# Minibinder designs against a Helotiales 2EXR domain-containing protein

Target, a 2EXR domain-containing protein from Helotiales (possibly a single domain of it): MTMSATTITRDGSTPTSFQDLSIELQLQIWTCALPGPRIIQLHYLNGVFFFRGAPPPLVLHICRASREVGLKVFESIFDLNDKPIYINFAYDTLHLATSPRMCKQFTSLYPGITEKIESLAVEITSEEEREEAVINIVTSHLSKLRELIFVAGGGMERMLAIKYPEKVMFLEPEPMPDPWRH

Starting minibinder: MAKIKDAEYTADYNVKDDGSIEITVDAIVHTDDDDFDFSDIFADALAFILKLASGFPKKANNFTVKVTVINADGEEKTGEKELRVVFIPLD

This is the structural model for those sequences.
């Protein structure tokens, strides 16, 4: 049922609802509601990627207009269960959290997004893994890469401090997949 | 000093007061292929950049890569890309 605020606007005191705004203003509000840069953490097990740390952007699920705005900047990829993970490649950082080898496996499984990745974080635990990461990144041909972050284990908070120095927050981590539980 | 005819890389750097490093990489690429793609050339330059970054202090951060491609007729085409590399140390 559509309730019109215009039936009460004739008394000279007009409450402004969102629906009374021009379409241009509504779109501006949705654009401002887009989430800022995020870190999307990916784990790799048995040829399959698991995604963490990026709940679906709220703007995609409020209404058709907000979804249209969101889909202009978010692209989807699908995880093991065909659930979409939405990525803003211009602002989001993909964190390959299992090992440096994930880079080559990821680009082999998802070749259509190789040229879209602009920010990449690679988990390393040793200097040997850093050298391995270099080889995997080079052989993946990440042509749009603008930012590369080498992260020592447990480095999510440090990575957030580097990416968002004025807005350091403690995010509740999702539980890490335990490859031994299956 | 002999440079590789197909690709030549040189780098200049400037250490900033905060300890970060700005690196300018100049790549000169000779090709017989008039139908080249700058994105492929930048991807190949990434290998040089990452080898160079592993030799700098842990705060080496900002690369500007300038590519000049010279074809068989001597025509030059240029492209530029920025790359930030960050090391979060193991400690």
């Amino acid at each position: 049922m559509t309730m019109s605020a215009t039936t009460i606007t004739r008394d000279g005191s007009t409450p402004t609802s969102f629906q009374d705004l021009s379409i241009e203003l509504q779109l501006q509000i949705w654009t401002c509601a887009l989430p800022g840069p995020r870190i999307i953490q990916l784990h790799y097990l048995n040829g399959v990627f698991f995604f963490r740390g990026a709940p679906p952007p709220l703007v995609l699920h409020i209404c058709r207009a907000s979804r249209e705005v969101g889909l202009k900047v978010f692209e989807s990829i699908f995880d093991l269960n065909d659930k979409p993970i939405y990525i803003n490649f211009a602002y989001d950082t993909l964190h390959l959290a299992t090992s440096p080898r994930m880079c080559k496996q990821f680009t082999s499984l998802y070749p259509g997004i190789t040229e879209k990745i602009e920010s990449l974080a690679v988990e390393i635990t040793s200097e040997e893994e850093r050298e391995e990461a270099v080889i995997n990144i080079v052989t993946s041909h990440l042509s749009k890469l603008r930012e590369l972050i080498f992260v020592a284990g447990g480095g999510m908070e440090r990575m957030l401090a580097i990416k968002y120095p004025e807005k350091v927050m403690f995010l509740e981590p999702e539980p890490m997949p335990d490859p031994w539980r299956h | 000093m002999a440079k590789i005819k197909d690709a030549e890389y040189t780098a200049d750097y400037n250490v900033k007061d905060d300890g970060s490093i700005e690196i300018t990489v100049d790549a000169i690429v000779h090709t017989d292929d008039d139908d080249f793609d700058f994105s492929d050339i930048f991807a190949d330059a990434l290998a040089f950049i990452l080898k160079l970054a592993s030799g700098f202090p842990k705060k080496a951060n900002n690369f500007t890569v300038k590519v000049t491609v010279i074809n068989a007729d001597g025509e030059e085409k240029t492209g530029e890309k920025e790359l930030r590399v960050v090391f979060i140390p193991l400690d």

All structures and binding effects here are computed, not measured.

## A47V/L50F/I88A/P89H

Bottom line on A47V/L50F/I88A/P89H: predicted binding is essentially unaffected. In the binder's helix, F50 adds contact with target F150, while V47 only grazes target V138. On the binder's fourth strand, A88 loses target I149 and M159, but H89 just beyond it settles against target I124, F150 and V151. Gains and losses may cancel. The starting sequence remains the template, the best design so far and the one that receives the next replacements.

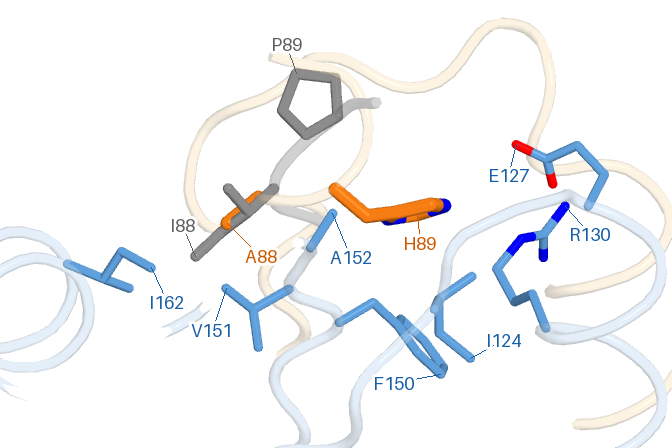
I88A and P89H near target I124, F150 and V151, with old side chains in gray, new ones in orange and target residues in blue. Each close-up shows one of several predicted models, with close polar atoms joined by dashes; the description keeps to bonds found in a majority of the models.

## K81Y/R84E/I88V/L90P

With K81Y/R84E/I88V/L90P, the modelled complex seems far more loosely bound. No reliable pose emerges, so only the old contacts offer clues. Binder R84 forms a salt bridge with target E147, which a glutamate could repel, and I88 lies against a largely hydrophobic patch that valine may fill less well. No single replacement can be blamed, and none is kept.

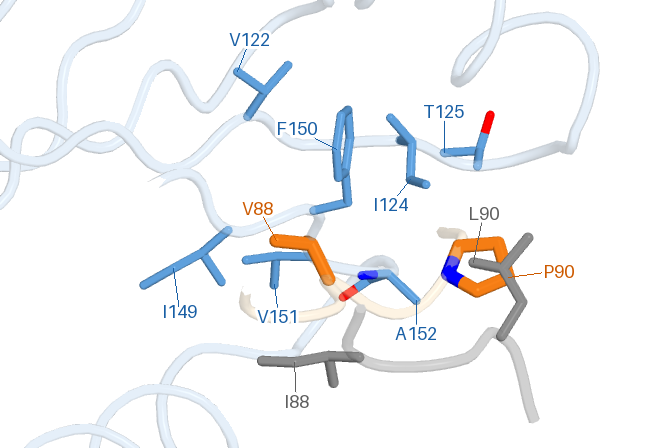
I88V and L90P laid onto the template's pose, near target T125, I149, V151 and A152.

## L83N

The predicted interface for L83N is likely worse than the template's, and its pose is uncertain. In the template, this strand leucine rests against target L145 and R146. A polar asparagine probably makes a poor substitute for that nonpolar contact. Leucine stays.

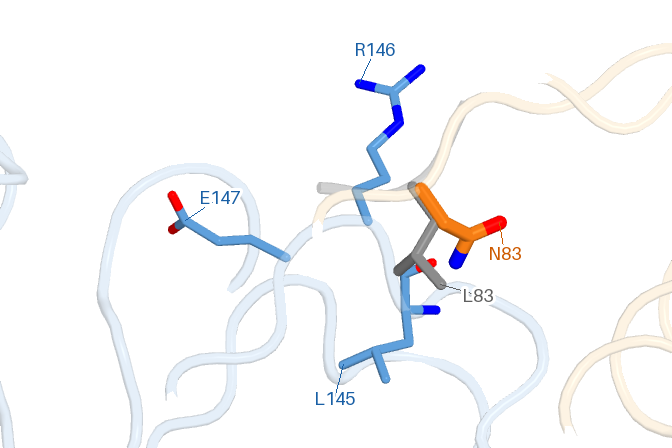
L83N laid onto the template's pose, beside target L145, R146 and E147.

## S39F/L90F

After S39F/L90F, the binder is predicted to hold the target about as tightly as the template does. F39, in the helix, only brushes target S143, as serine did, and F90, in the terminal loop, meets the same target T125 and A152 as leucine. The pose shifts and binder D91 gains a salt bridge to target R158, without net benefit. The template stands.

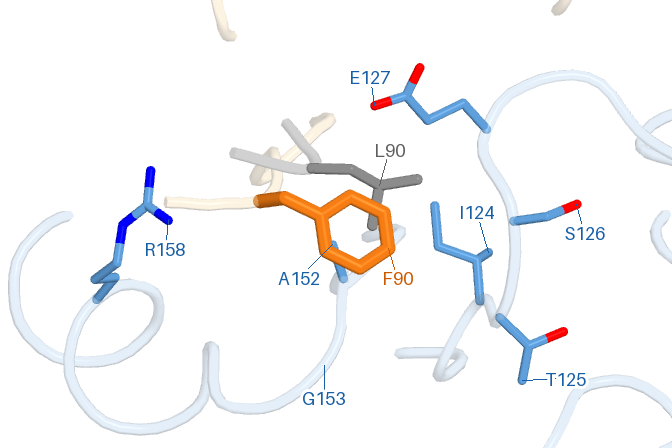
L90F near target T125, A152 and R158.

## D44F/L50F/K81Y/V86L

D44F/L50F/K81Y/V86L seems to diminish predicted affinity. In a shifted pose, binder F50 reaches target I137 and V138, and L86 keeps the valine's contacts, but F44 and Y81 find no lasting partner. The loss of K81's hydrogen bonds to the backbone of target S143 and L145 may outweigh the extra packing. The set is dropped.

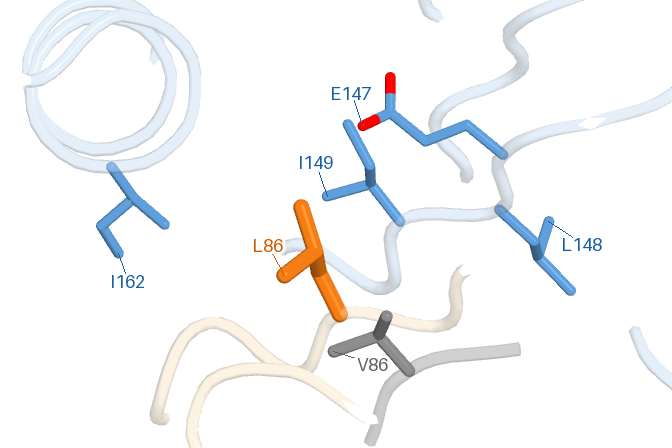
V86L beside target L148 and I149.

## A47V/E82D

Introduced into the binder, A47V/E82D gives a predicted affinity that is conserved. Helix position 47 loses its contact with target V138, while D82, like the glutamate before it, only skims target L145 and R146. Neither original side chain appears essential, and the template is unchanged.

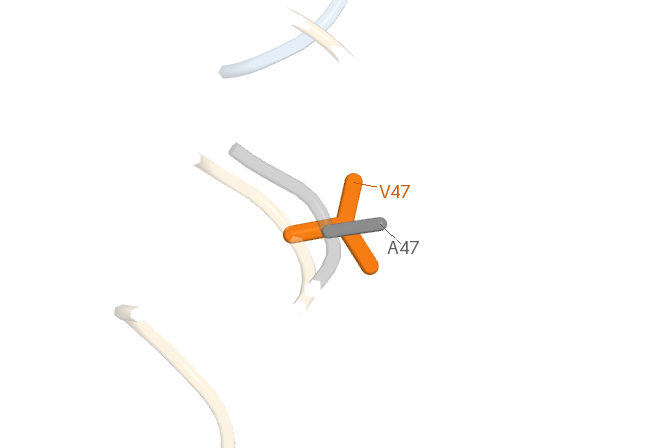
A47V with the old binder laid onto the new pose, and no target residue close enough to draw.

## D44Q

Bottom line on D44Q: computed binding stays about the same. The helix aspartate hardly reaches target H141, and glutamine makes no persistent contact, so this position seems peripheral. The pose moves and binder L83 picks up target E147, but the replacement is not carried forward.

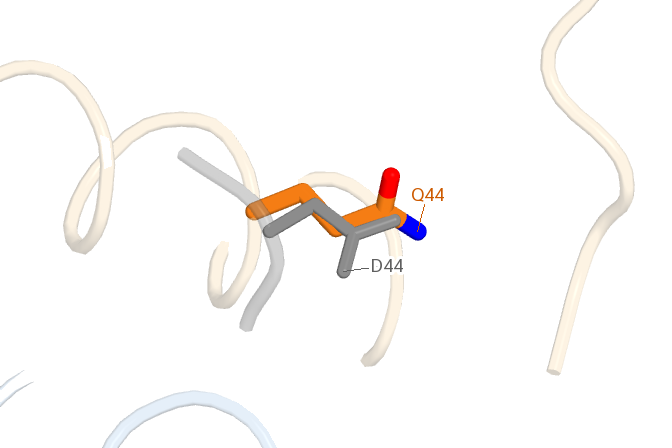
D44Q with the old binder laid onto the new pose, and no target residue near enough to show.

## A43S/K81E/E82Q/P89A

With A43S/K81E/E82Q/P89A, the predicted complex seems more loosely bound. Binder E81 trades the lysine's hydrogen bonds to the target backbone for a salt bridge with target R146, and the other new residues touch only lightly. The pose shifts, and binder I88 loses target I149, R158 and M159. The new charge pair apparently cannot repay these losses, so the template stays.

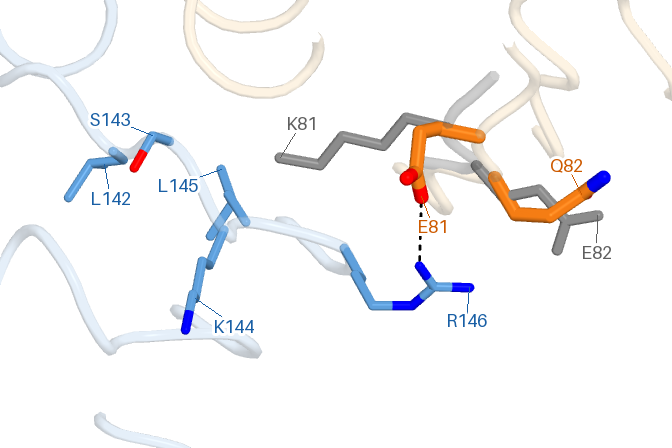
K81E and E82Q beside target S143, L145 and R146.

## L90R

The modelled interface for L90R is likely better than the template's. The contacts do not explain why: the loop arginine only grazes target T125, A152 and R158, where leucine sat against the first two, and binder I88 loses target R158. A charged side chain may simply suit this partly exposed spot. L90R enters the template.

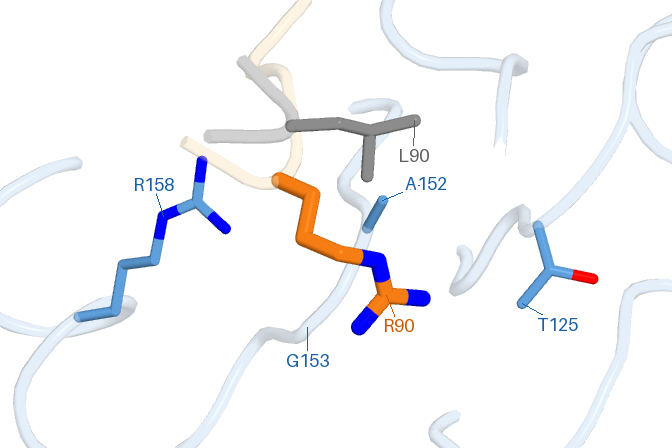
L90R near target T125, A152 and R158, with the old binder laid onto the new pose.

## L46Y/L50Y/L83E/P89F

After L46Y/L50Y/L83E/P89F, the binder is expected to hold the target far more loosely than the template does. There is no dependable pose. Two helix tyrosines may crowd the hydrophobic surface around target V134, V138 and L148, while E83 puts a charge where leucine meets target L145. Removing P89 could also disturb its backbone hydrogen bond to target R158. All are discarded.

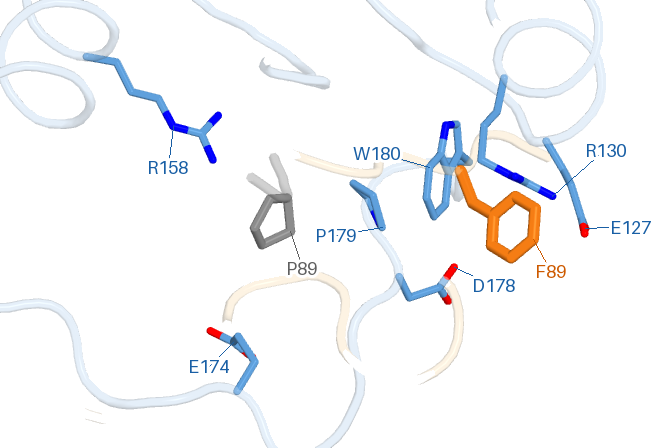
P89F laid onto the template's pose, near target E127, R130 and R158.

## E82A/L83A/R84E/P89V

E82A/L83A/R84E/P89V seems to diminish predicted affinity sharply. With no trustworthy pose, the explanation is tentative: binder A83 offers little surface to target L145 and R146, and E84 again faces the like charge of target E147. Both designs containing R84E fare badly, though neither isolates it. The template is retained.

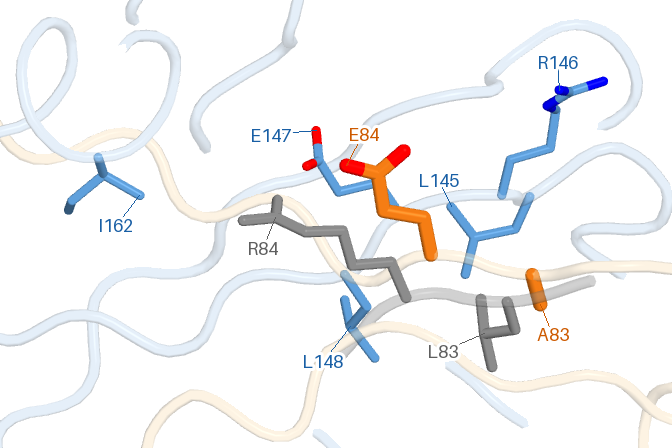
R84E and L83A laid onto the template's pose, beside target L145, R146 and E147.

## A43S/R84P

Introduced into the binder, A43S/R84P gives a predicted affinity that is severely compromised. The pose cannot be placed with confidence. Binder A43 has only a glancing contact with target H141, whereas R84 pairs its backbone with target R146 and L148. Proline lacks an amide hydrogen and fits poorly within a sheet, making it the likelier cause. Neither replacement is kept.

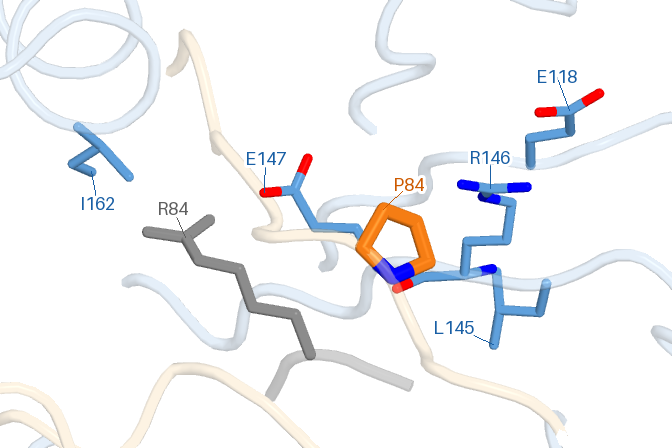
R84P laid onto the template's pose, near target R146 and E147.

## D91N

Bottom line on D91N: predicted binding is much the same. The binder's last residue goes from a faint touch on target R158 to a hydrogen bond, and binder R90 settles against target A152. A bond at an exposed chain end competes with water and may be worth little. The template keeps D91.

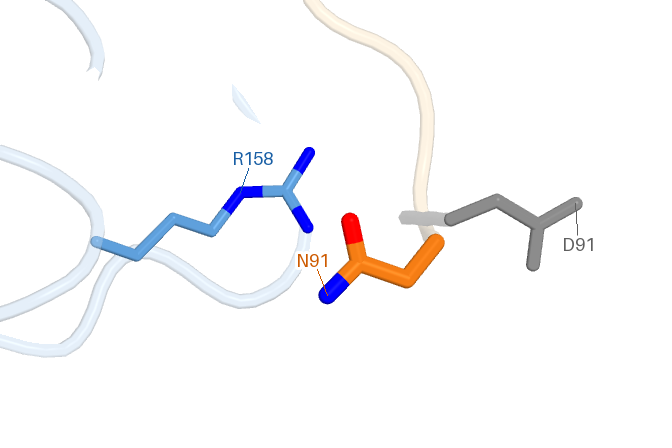
D91N beside target R158.

## A47P/K81R

With A47P/K81R, the modelled complex seems more tightly bound. Binder P47 keeps the helix's contact with target V138. R81 retains the hydrogen bond to the backbone of target S143, loses the one to L145, and lies along target K144 and R146. That added packing may outweigh the nearby positive charge of R146, though the two replacements cannot be separated. Both join the template.

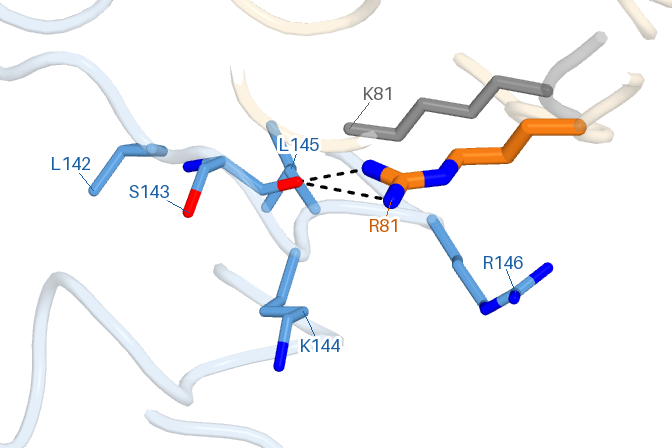
K81R near target S143, K144 and R146.

## F87W

The predicted interface for F87W is likely on a par with the template's. This strand position keeps its contact with target F150 and gives up target R130. Either aromatic ring seems adequate, and the larger one finds no new partner. F87 stays.

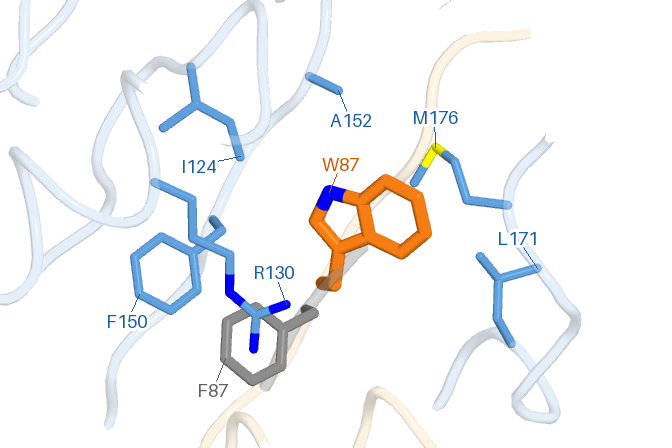
F87W near target R130 and F150.

## S39D/K58D/V86S/D91N

After S39D/K58D/V86S/D91N, the binder is predicted to hold the target more tightly than the template does. D39 adds a salt bridge from the helix to target K144, N91 exchanges a salt bridge with target R158 for a hydrogen bond and packing, and loop position 58 stays out of contact. S86 loses target I149 but preserves the backbone pairing with target L148 and F150. Binder V85 and F87 gain target L148 and A152, while R84 loses its bridge to target E147. D39 is a plausible contributor, and all four are carried forward.

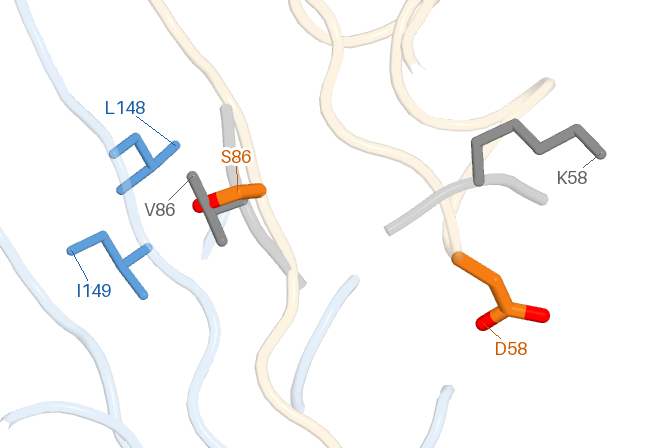
V86S and K58D, with target L148 and I149.

## L83I

L83I seems to leave predicted affinity intact. Isoleucine keeps only target R146 among the leucine's partners, but binder L46 now reaches target L145, perhaps compensating. Unlike asparagine, this similarly sized hydrophobic residue is tolerated. The template keeps leucine.

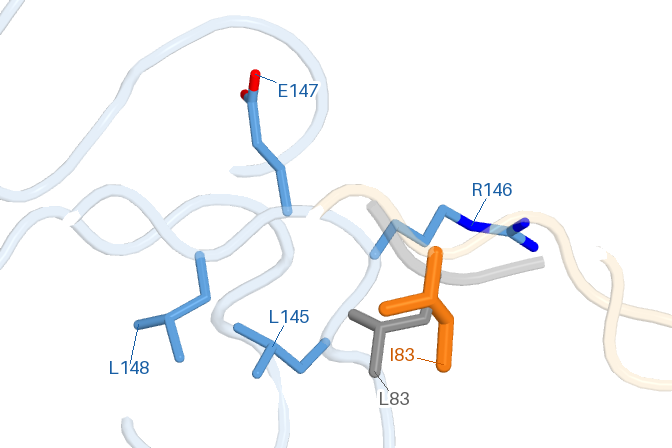
L83I beside target L145, R146 and E147.

## D39Q

Introduced into the binder, D39Q gives a predicted affinity that is greatly compromised. Glutamine still touches target S143 but cannot form the salt bridge with target K144, and binder A43 loses target H141 and S143. In this template, the negative charge appears to anchor the helix against the target's loop. D39 stays.

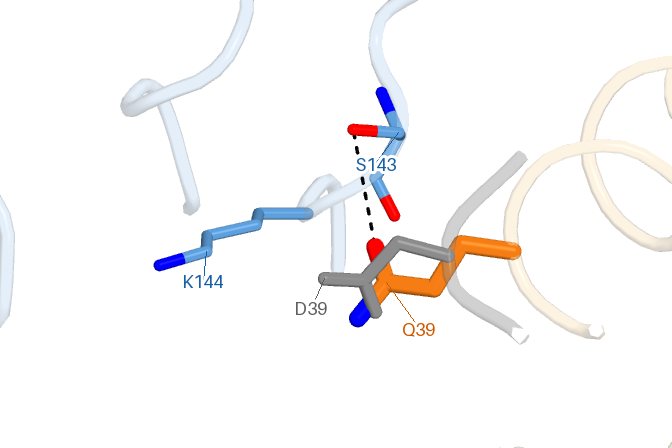
D39Q beside target S143 and K144.

## The resulting binder and what the target favors

The best design overall carries S39D/A47P/K58D/K81R/V86S/L90R/D91N. It is predicted to bind far better than the start, with a confidently modelled interface.

Final sequence: MAKIKDAEYTADYNVKDDGSIEITVDAIVHTDDDDFDFDDIFADALPFILKLASGFPDKANNFTVKVTVINADGEEKTGERELRVSFIPRN

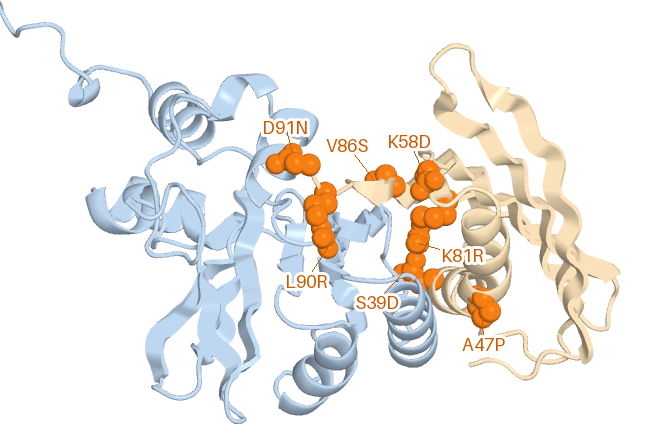
The final complex, with the target in pale blue, the binder in pale orange and side chains that differ from the start as orange spheres.

The predictions favor a binder strand whose backbone, at positions 84, 86 and 88, pairs with target R146, L148, F150 and A152. Side chains along it are best hydrophobic at 83 (leucine or isoleucine), 85 (valine) and 88 (isoleucine), and aromatic at 87, against target F150. Position 86 can be serine. Arginine is favored at 84, although its salt bridge is absent from the final model.

On the helix, the predictions favor aspartate at 39 for target K144, and nonpolar residues at 47 and 50 for target V138, V134 and L148. They also favor lysine or arginine at 81, bonding to the backbone of target S143, and arginine over leucine at 90.

The clearest things to avoid are asparagine at 83 and exchanging D39 for glutamine. Glutamate or proline at 84, glutamate or alanine at 83, and tyrosine or glutamate at 81 also accompany weaker predicted binding, though only in combination with other replacements. Extra aromatic bulk brings no predicted gain in any design tried.